Changing a nanobody against a UrcA family protein

An aspartate on a target helix met two loops of the starting nanobody at once, hydrogen-bonding with CDR3 and lying against CDR1. The target was a UrcA family protein from Novosphingobium sp. 17-62-19. All structures and outcomes here were predicted by a model, and none was tested experimentally.

Target sequence: MKFAAALTVAALHLHANAGAREQPATDAEREQAGDTYIGCQIEKARRLDDGLSDAMTIGRAIAASCRTEMENLARVLAKGEKRDRVRLLVIDRLASHAAQDASVVVLLERKRRTDPGMRQ

Starting nanobody: QVQLVESGGGLVQPGGSLRLSCAASGFSEYLKNVAWFRQAPGKEREGVSWLRRSDGTTTYVDSVKDRFTISRHNANNTVYLQMNMLKPEDTAIYYCAASVFSGLFPEEVFFQYWGQGTQVTVSS

Here is the predicted structure of the unmutated complex.
Amino acid sequence: MKFAAALTVAALHLHANAGAREQPATDAEREQAGDTYIGCQIEKARRLDDGLSDAMTIGRAIAASCRTEMENLARVLAKGEKRDRVRLLVIDRLASHAAQDASVVVLLERKRRTDPGMRQ
Amino acid sequence: QVQLVESGGGLVQPGGSLRLSCAASGFSEYLKNVAWFRQAPGKEREGVSWLRRSDGTTTYVDSVKDRFTISRHNANNTVYLQMNMLKPEDTAIYYCAASVFSGLFPEEVFFQYWGQGTQVTVSS
Repeated sequence: MKFAAALTVAALHLHANAGAREQPATDAEREQAGDTYIGCQIEKARRLDDGLSDAMTIGRAIAASCRTEMENLARVLAKGEKRDRVRLLVIDRLASHAAQDASVVVLLERKRRTDPGMRQ
Repeated sequence: QVQLVESGGGLVQPGGSLRLSCAASGFSEYLKNVAWFRQAPGKEREGVSWLRRSDGTTTYVDSVKDRFTISRHNANNTVYLQMNMLKPEDTAIYYCAASVFSGLFPEEVFFQYWGQGTQVTVSS
């Protein structure tokens, strides 16, 4: 009994730690990671956009500047996923769209600056 | 802090219609995709319809094509799901969901923001 109980606890603990998989992210964790990523894009759009450069050029700079936040979002979204293929697919999709997604944020921020009603 | 609120659910007879609304607030103008998911009793949540905001592209699961229409007003942060020719198998809790990236994937794993859901019951 004592050895069986100790093995069960140790095996469960080691399996949880050694399995390389975590429990799925909670709704709050996904929302926090999303907020952090889009917040980075907005902040960098405000800091990096000179108002004259092409939006995609600024978008590429934003994507580079927010890479950590994008990678964290991908990790959170894929948390608990058993298949490595799906985890890699989430990362690949976010990375392949990062500059384009950031360029949309640039254009929205430009519109906000030229329309004082949206600034409130 | 994005918030999504669904409304418009209810009880309807087979063949009837309902329109669901998803009102978005916070950083909602930066959301790239909006979708409707549903969860029937005893089943896993499934995607129903998707809208990409950048170009207006819409997609539907086969079981609802020609009966459901996703749309939005360009001037506000509200997305709609018009549901016509409703069947008992459409009975479910319907959820609005949104994503900060433009990849259009049907799986719920790609959506960061979720409403609390609105019940649709189709019963004869």

Residues are numbered sequentially along each chain, without an antibody numbering scheme, which makes that aspartate target D101. Each mutant was compared with the reference, the best design up to that point.

The first mutant changed S to K at position 102, in CDR3, where the serine hydrogen-bonded to target D101 through both side chain and backbone. Carrying lysine, the binder was predicted to bind less well than the reference. The lysine kept the backbone bond and lay against target Q100 and V104, but this apparently did not repay the loss of the side-chain bond and of some packing elsewhere.

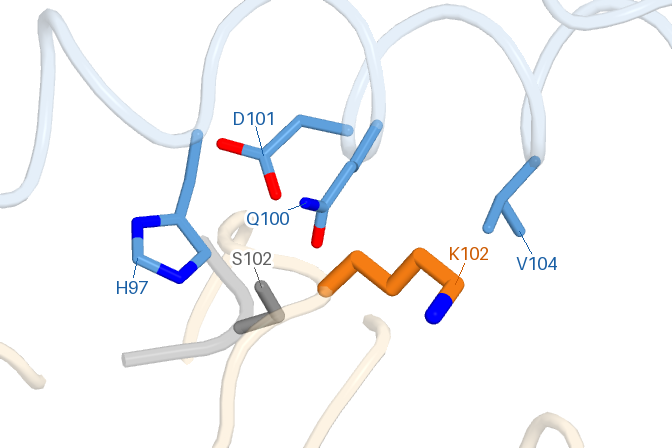
S to K at position 102 beside target H97, Q100, D101 and V104, with the old side chain gray, the new one orange and target residues blue. Each close-up shows one of several predicted models, with close polar atoms joined by dashes; the description keeps to bonds found in a majority of the models.

Next came G to A at position 103, where the glycine grazed target H97. With alanine introduced, the model showed steady binding. The added methyl group rested on H97, seemingly tolerated without adding much, and glycine stayed.

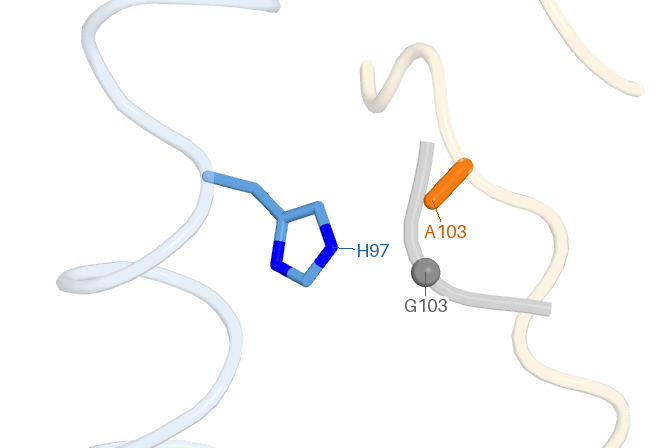
G to A at position 103, with target H97.

Binder Y113 lay against target E31 and G34 and hydrogen-bonded to the backbone and side chain of D35. For Y to F at position 113, the predicted verdict was a loss. Phenylalanine touched all three residues but had no hydroxyl for those bonds, which suggested that the ring alone was not enough.

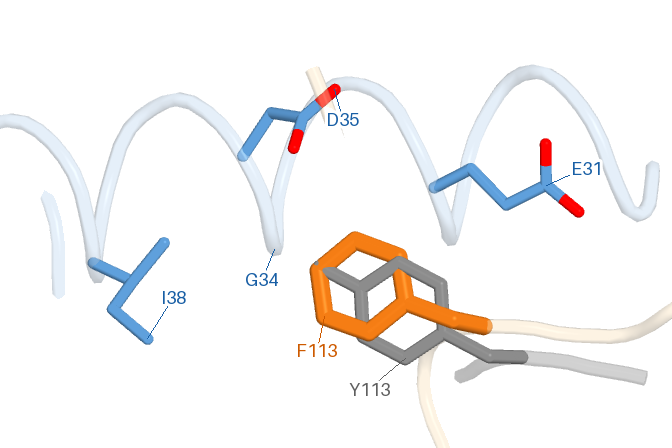
Y to F at position 113, with target E31, G34, D35 and I38.

The change of V to F at position 100 replaced a CDR3 valine resting on target Y37 and I38. Carrying it, the binder was about unchanged in predicted binding. The ring touched target G34 and I38, apparently trading one contact for another, and valine was retained.

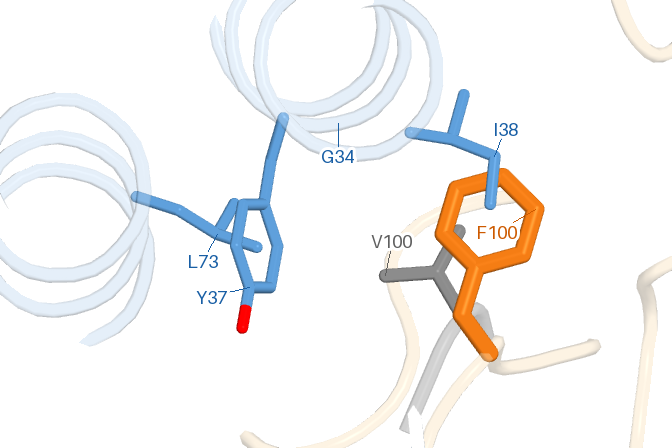
V to F at position 100, with target G34, Y37, I38 and L73.

Another mutant changed Y to D at position 113, removing the tyrosine bonded to target D35. With aspartate introduced, modelled binding was far looser. Its carboxylate sat close to target E31 and D35, so repulsion probably compounded the loss of the ring and its hydrogen bonds.

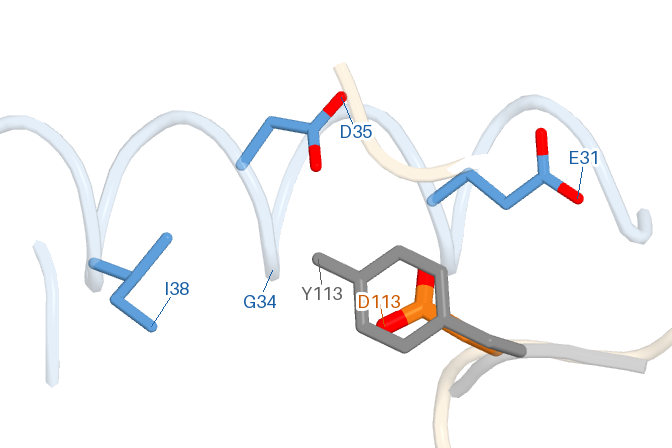
Y to D at position 113, with target E31, G34, D35 and I38.

The serine bonded to target D101 was replaced again, this time by S to Y at position 102. The computed verdict was a gain, and this mutant became the reference. Tyrosine kept the backbone bond and spread over target Q100, D101 and V104. A flat, rigid ring may have covered this stretch of helix better than a small serine or a flexible lysine.

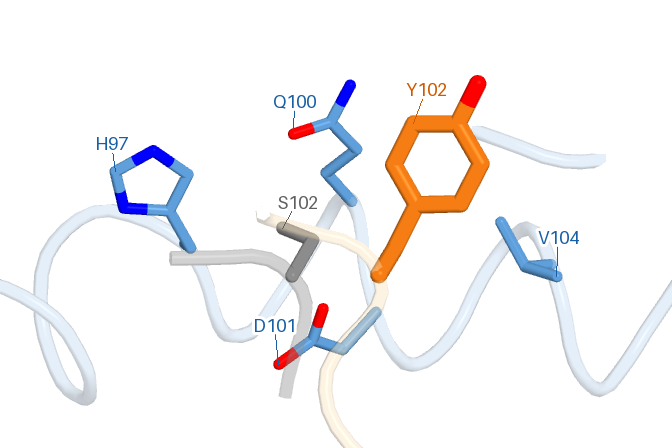
S to Y at position 102, with target H97, Q100, D101 and V104.

In the new reference, binder Y113 still touched target E31 and bonded to D35. Carrying Y to N at position 113, the binder was greatly impaired in predicted binding. Asparagine hydrogen-bonded to E31 instead. Polarity alone thus seemed insufficient, probably because the shorter side chain could neither pack like a ring nor reach D35.

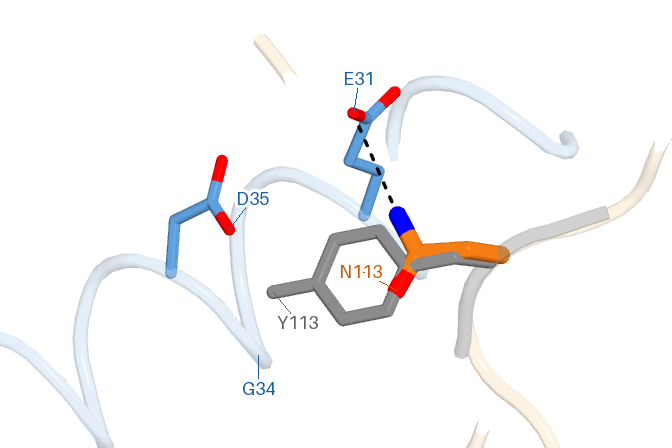
Y to N at position 113, with target E31, G34 and D35.

Binder F101, in CDR3, sat among target Y37, L73, L77 and L94. When F to K at position 101 was introduced, the model showed much looser binding. The lysine could not be placed reliably. A likely cause was the cost of stripping water from a charged group to fit it into a hydrophobic patch.

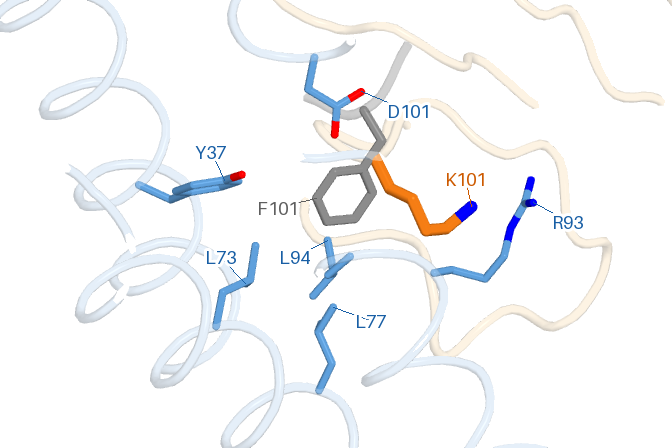
F to K at position 101, with target Y37, L73, L77 and L94.

The same ring, amid the same tyrosine and leucines, was replaced by F to L at position 101. The predicted verdict was a gain, and leucine joined Y102 in the reference. It packed only against target L94, while binder Q112 gained contact with target G34. Leucine preserved the hydrophobic character and may have fitted more easily, though its reduced contacts did not explain the improvement.

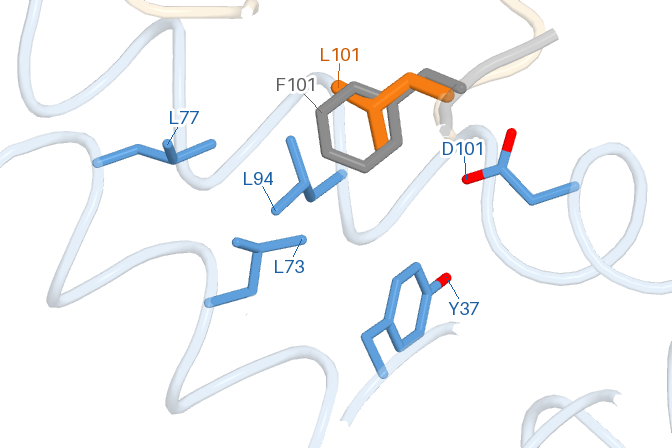
F to L at position 101, with target Y37, L73, L77 and L94.

Then came Q to Y at position 112, where the CDR3 glutamine rested on target G34. Carrying this change, the binder was predicted to bind far more weakly than the reference. Yet the tyrosine touched more of the target, reaching R30, G34, L73 and L77. The contacts offered no explanation, although crowding by the ring was possible.

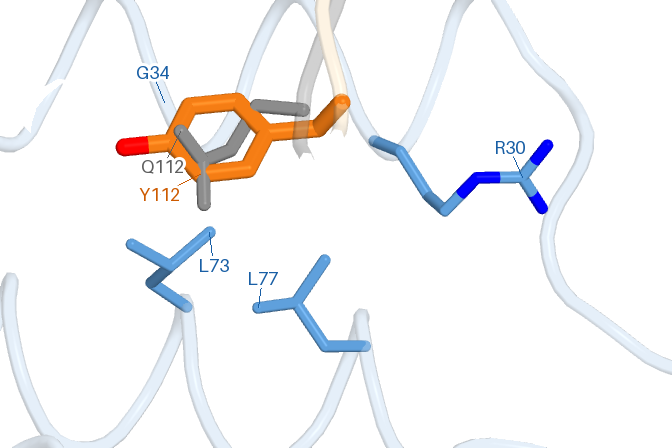
Q to Y at position 112, with target R30, G34, L73 and L77.

Binder F105, also in CDR3, lay against target R93 and H97. With F to Y at position 105 introduced, computed binding held steady. The ring stayed on R93 while a hydrogen bond replaced the packing on H97, apparently an even exchange. The reference kept phenylalanine.

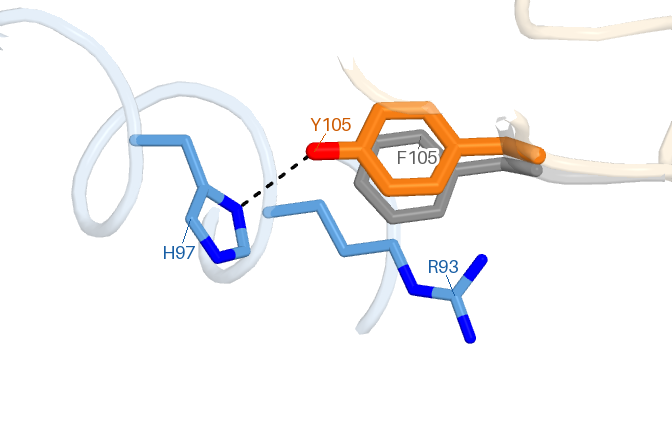
F to Y at position 105, with target R93 and H97.

In CDR1, F to Y at position 27 altered a residue that by then had no consistent contact with the target. The modelled verdict was a loss. Tyrosine only brushed Q120 at the end of the target chain, so the interface gave no clear reason.

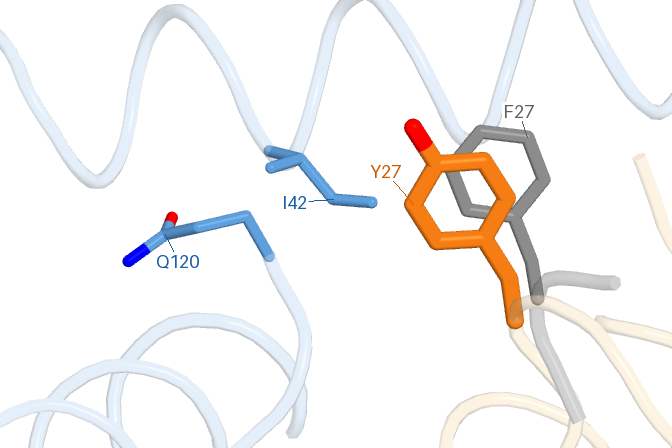
F to Y at position 27, with target I42 and Q120.

A double mutant combined Y to H at position 102 with V to L at position 109. The tyrosine had covered target Q100, D101 and V104, and the valine had rested on target L77 and V90. Carrying both changes, the binder was improved in predicted binding and became the reference. Histidine preserved the tyrosine's contacts, including the backbone bond, while leucine only skimmed target L77, E81, V86 and V90. A ring at 102 again seemed suitable, but neither change could be credited separately.

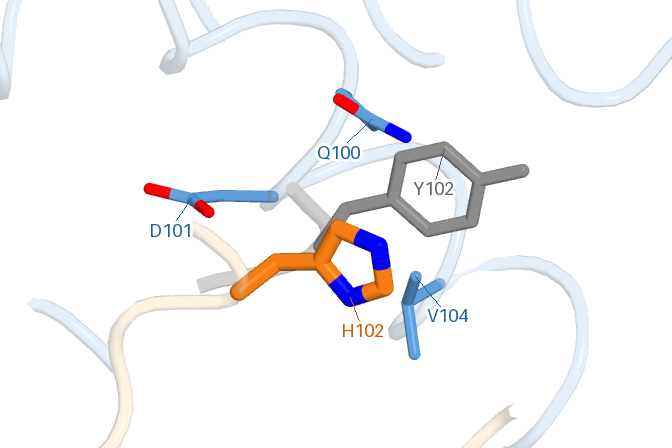
Y to H at position 102, with target Q100, D101 and V104.

Another pair was H to S at position 102 and F to Y at position 105. The histidine had lain over target Q100, D101 and V104, and the phenylalanine against R93 and H97. With both introduced, predicted binding was far looser. Serine made a side-chain bond to D101 but lost the packing and backbone bond, while tyrosine still touched R93 and H97. Since the change at 105 had been neutral alone in an earlier reference, serine was the likelier cause.

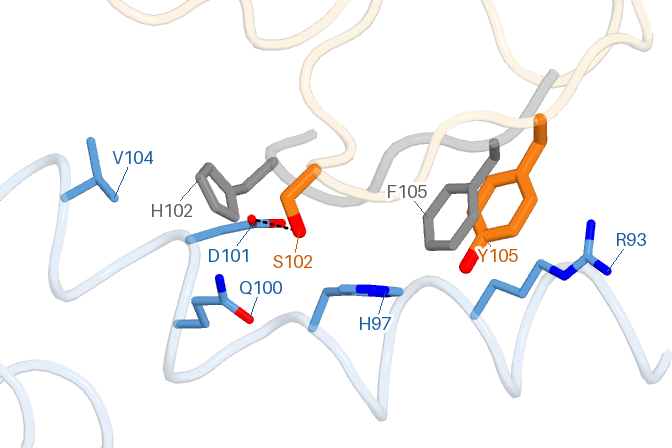
H to S at position 102 and F to Y at position 105, with target R93, H97, Q100, D101 and V104.

The change of Q to Y at position 112 recurred in this reference, where glutamine made only glancing contact with target D27, R30, E31, G34, L73 and L77. The computed verdict was a large loss. Tyrosine again pressed against R30, G34, L73 and L77. The repetition suggested that a bulky ring did not suit this spot, however much it touched.

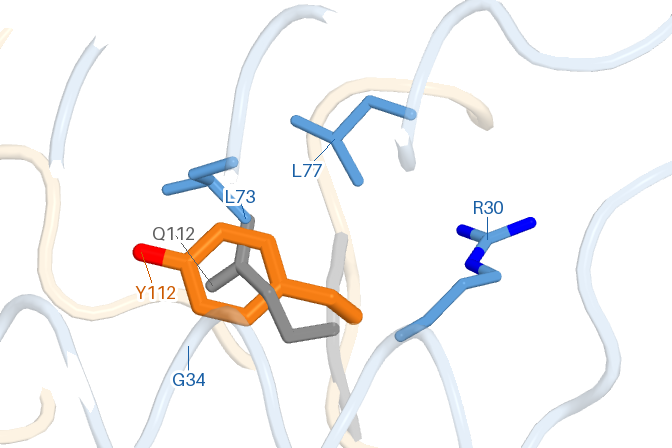
Q to Y at position 112, with target R30, G34, L73 and L77.

Binder K32, in CDR1, hydrogen-bonded to the backbone of target D101 and lay against V104. Carrying K to Q at position 32, the binder was severely impaired in modelled binding. Glutamine scarcely reached D101, and binder H102 lost its packing on target Q100. Lysine's length, and perhaps its positive charge near the aspartate, probably mattered.

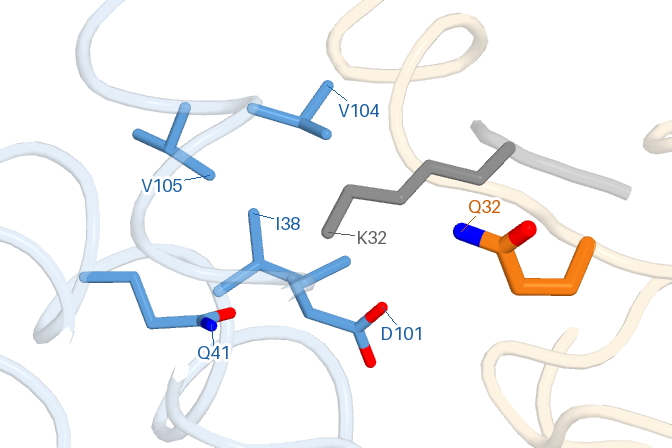
K to Q at position 32, with target I38, Q41, D101, V104 and V105.

The best design overall carried F to L at position 101, S to H at position 102 (by way of tyrosine) and V to L at position 109. It was predicted to bind far better than the starting nanobody, with a confidently modelled interface.

Final nanobody: QVQLVESGGGLVQPGGSLRLSCAASGFSEYLKNVAWFRQAPGKEREGVSWLRRSDGTTTYVDSVKDRFTISRHNANNTVYLQMNMLKPEDTAIYYCAASVLHGLFPEELFFQYWGQGTQVTVSS

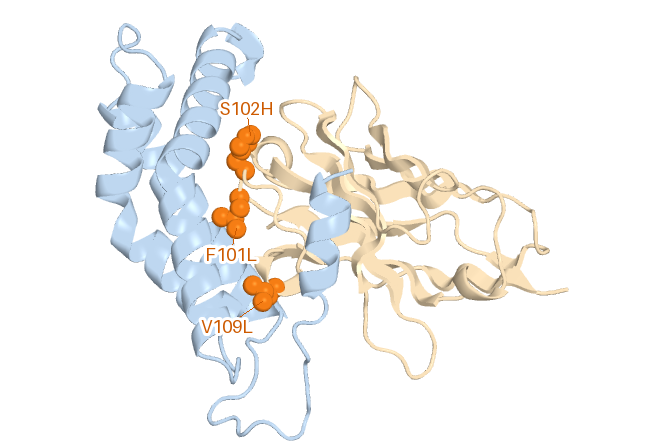
The final complex, with the target pale blue, the binder pale orange and side chains that differ from the start as orange spheres.

Against this target, the predictions favored tyrosine at binder position 113 to bond with target D35, lysine at 32 to reach target D101 and V104, and a ring at 102, histidine or tyrosine, across target Q100, D101 and V104. At binder position 101 they favored a hydrophobic side chain near target Y37 and L94, with leucine ahead of phenylalanine. Phenylalanine and tyrosine served about equally at 105, and leucine at 109 was supported only together with H102. The final interface also held binder residues that were never varied: Y30 on target I38, I42 and L108 with a hydrogen bond to E109, E107 in a salt bridge with target R93, and F110 on target V90, R93 and L94. The predictions disfavored lysine at 101 or 102, glutamine at 32, tyrosine at 27 or 112, and every replacement tried at 113, especially the short aspartate and asparagine.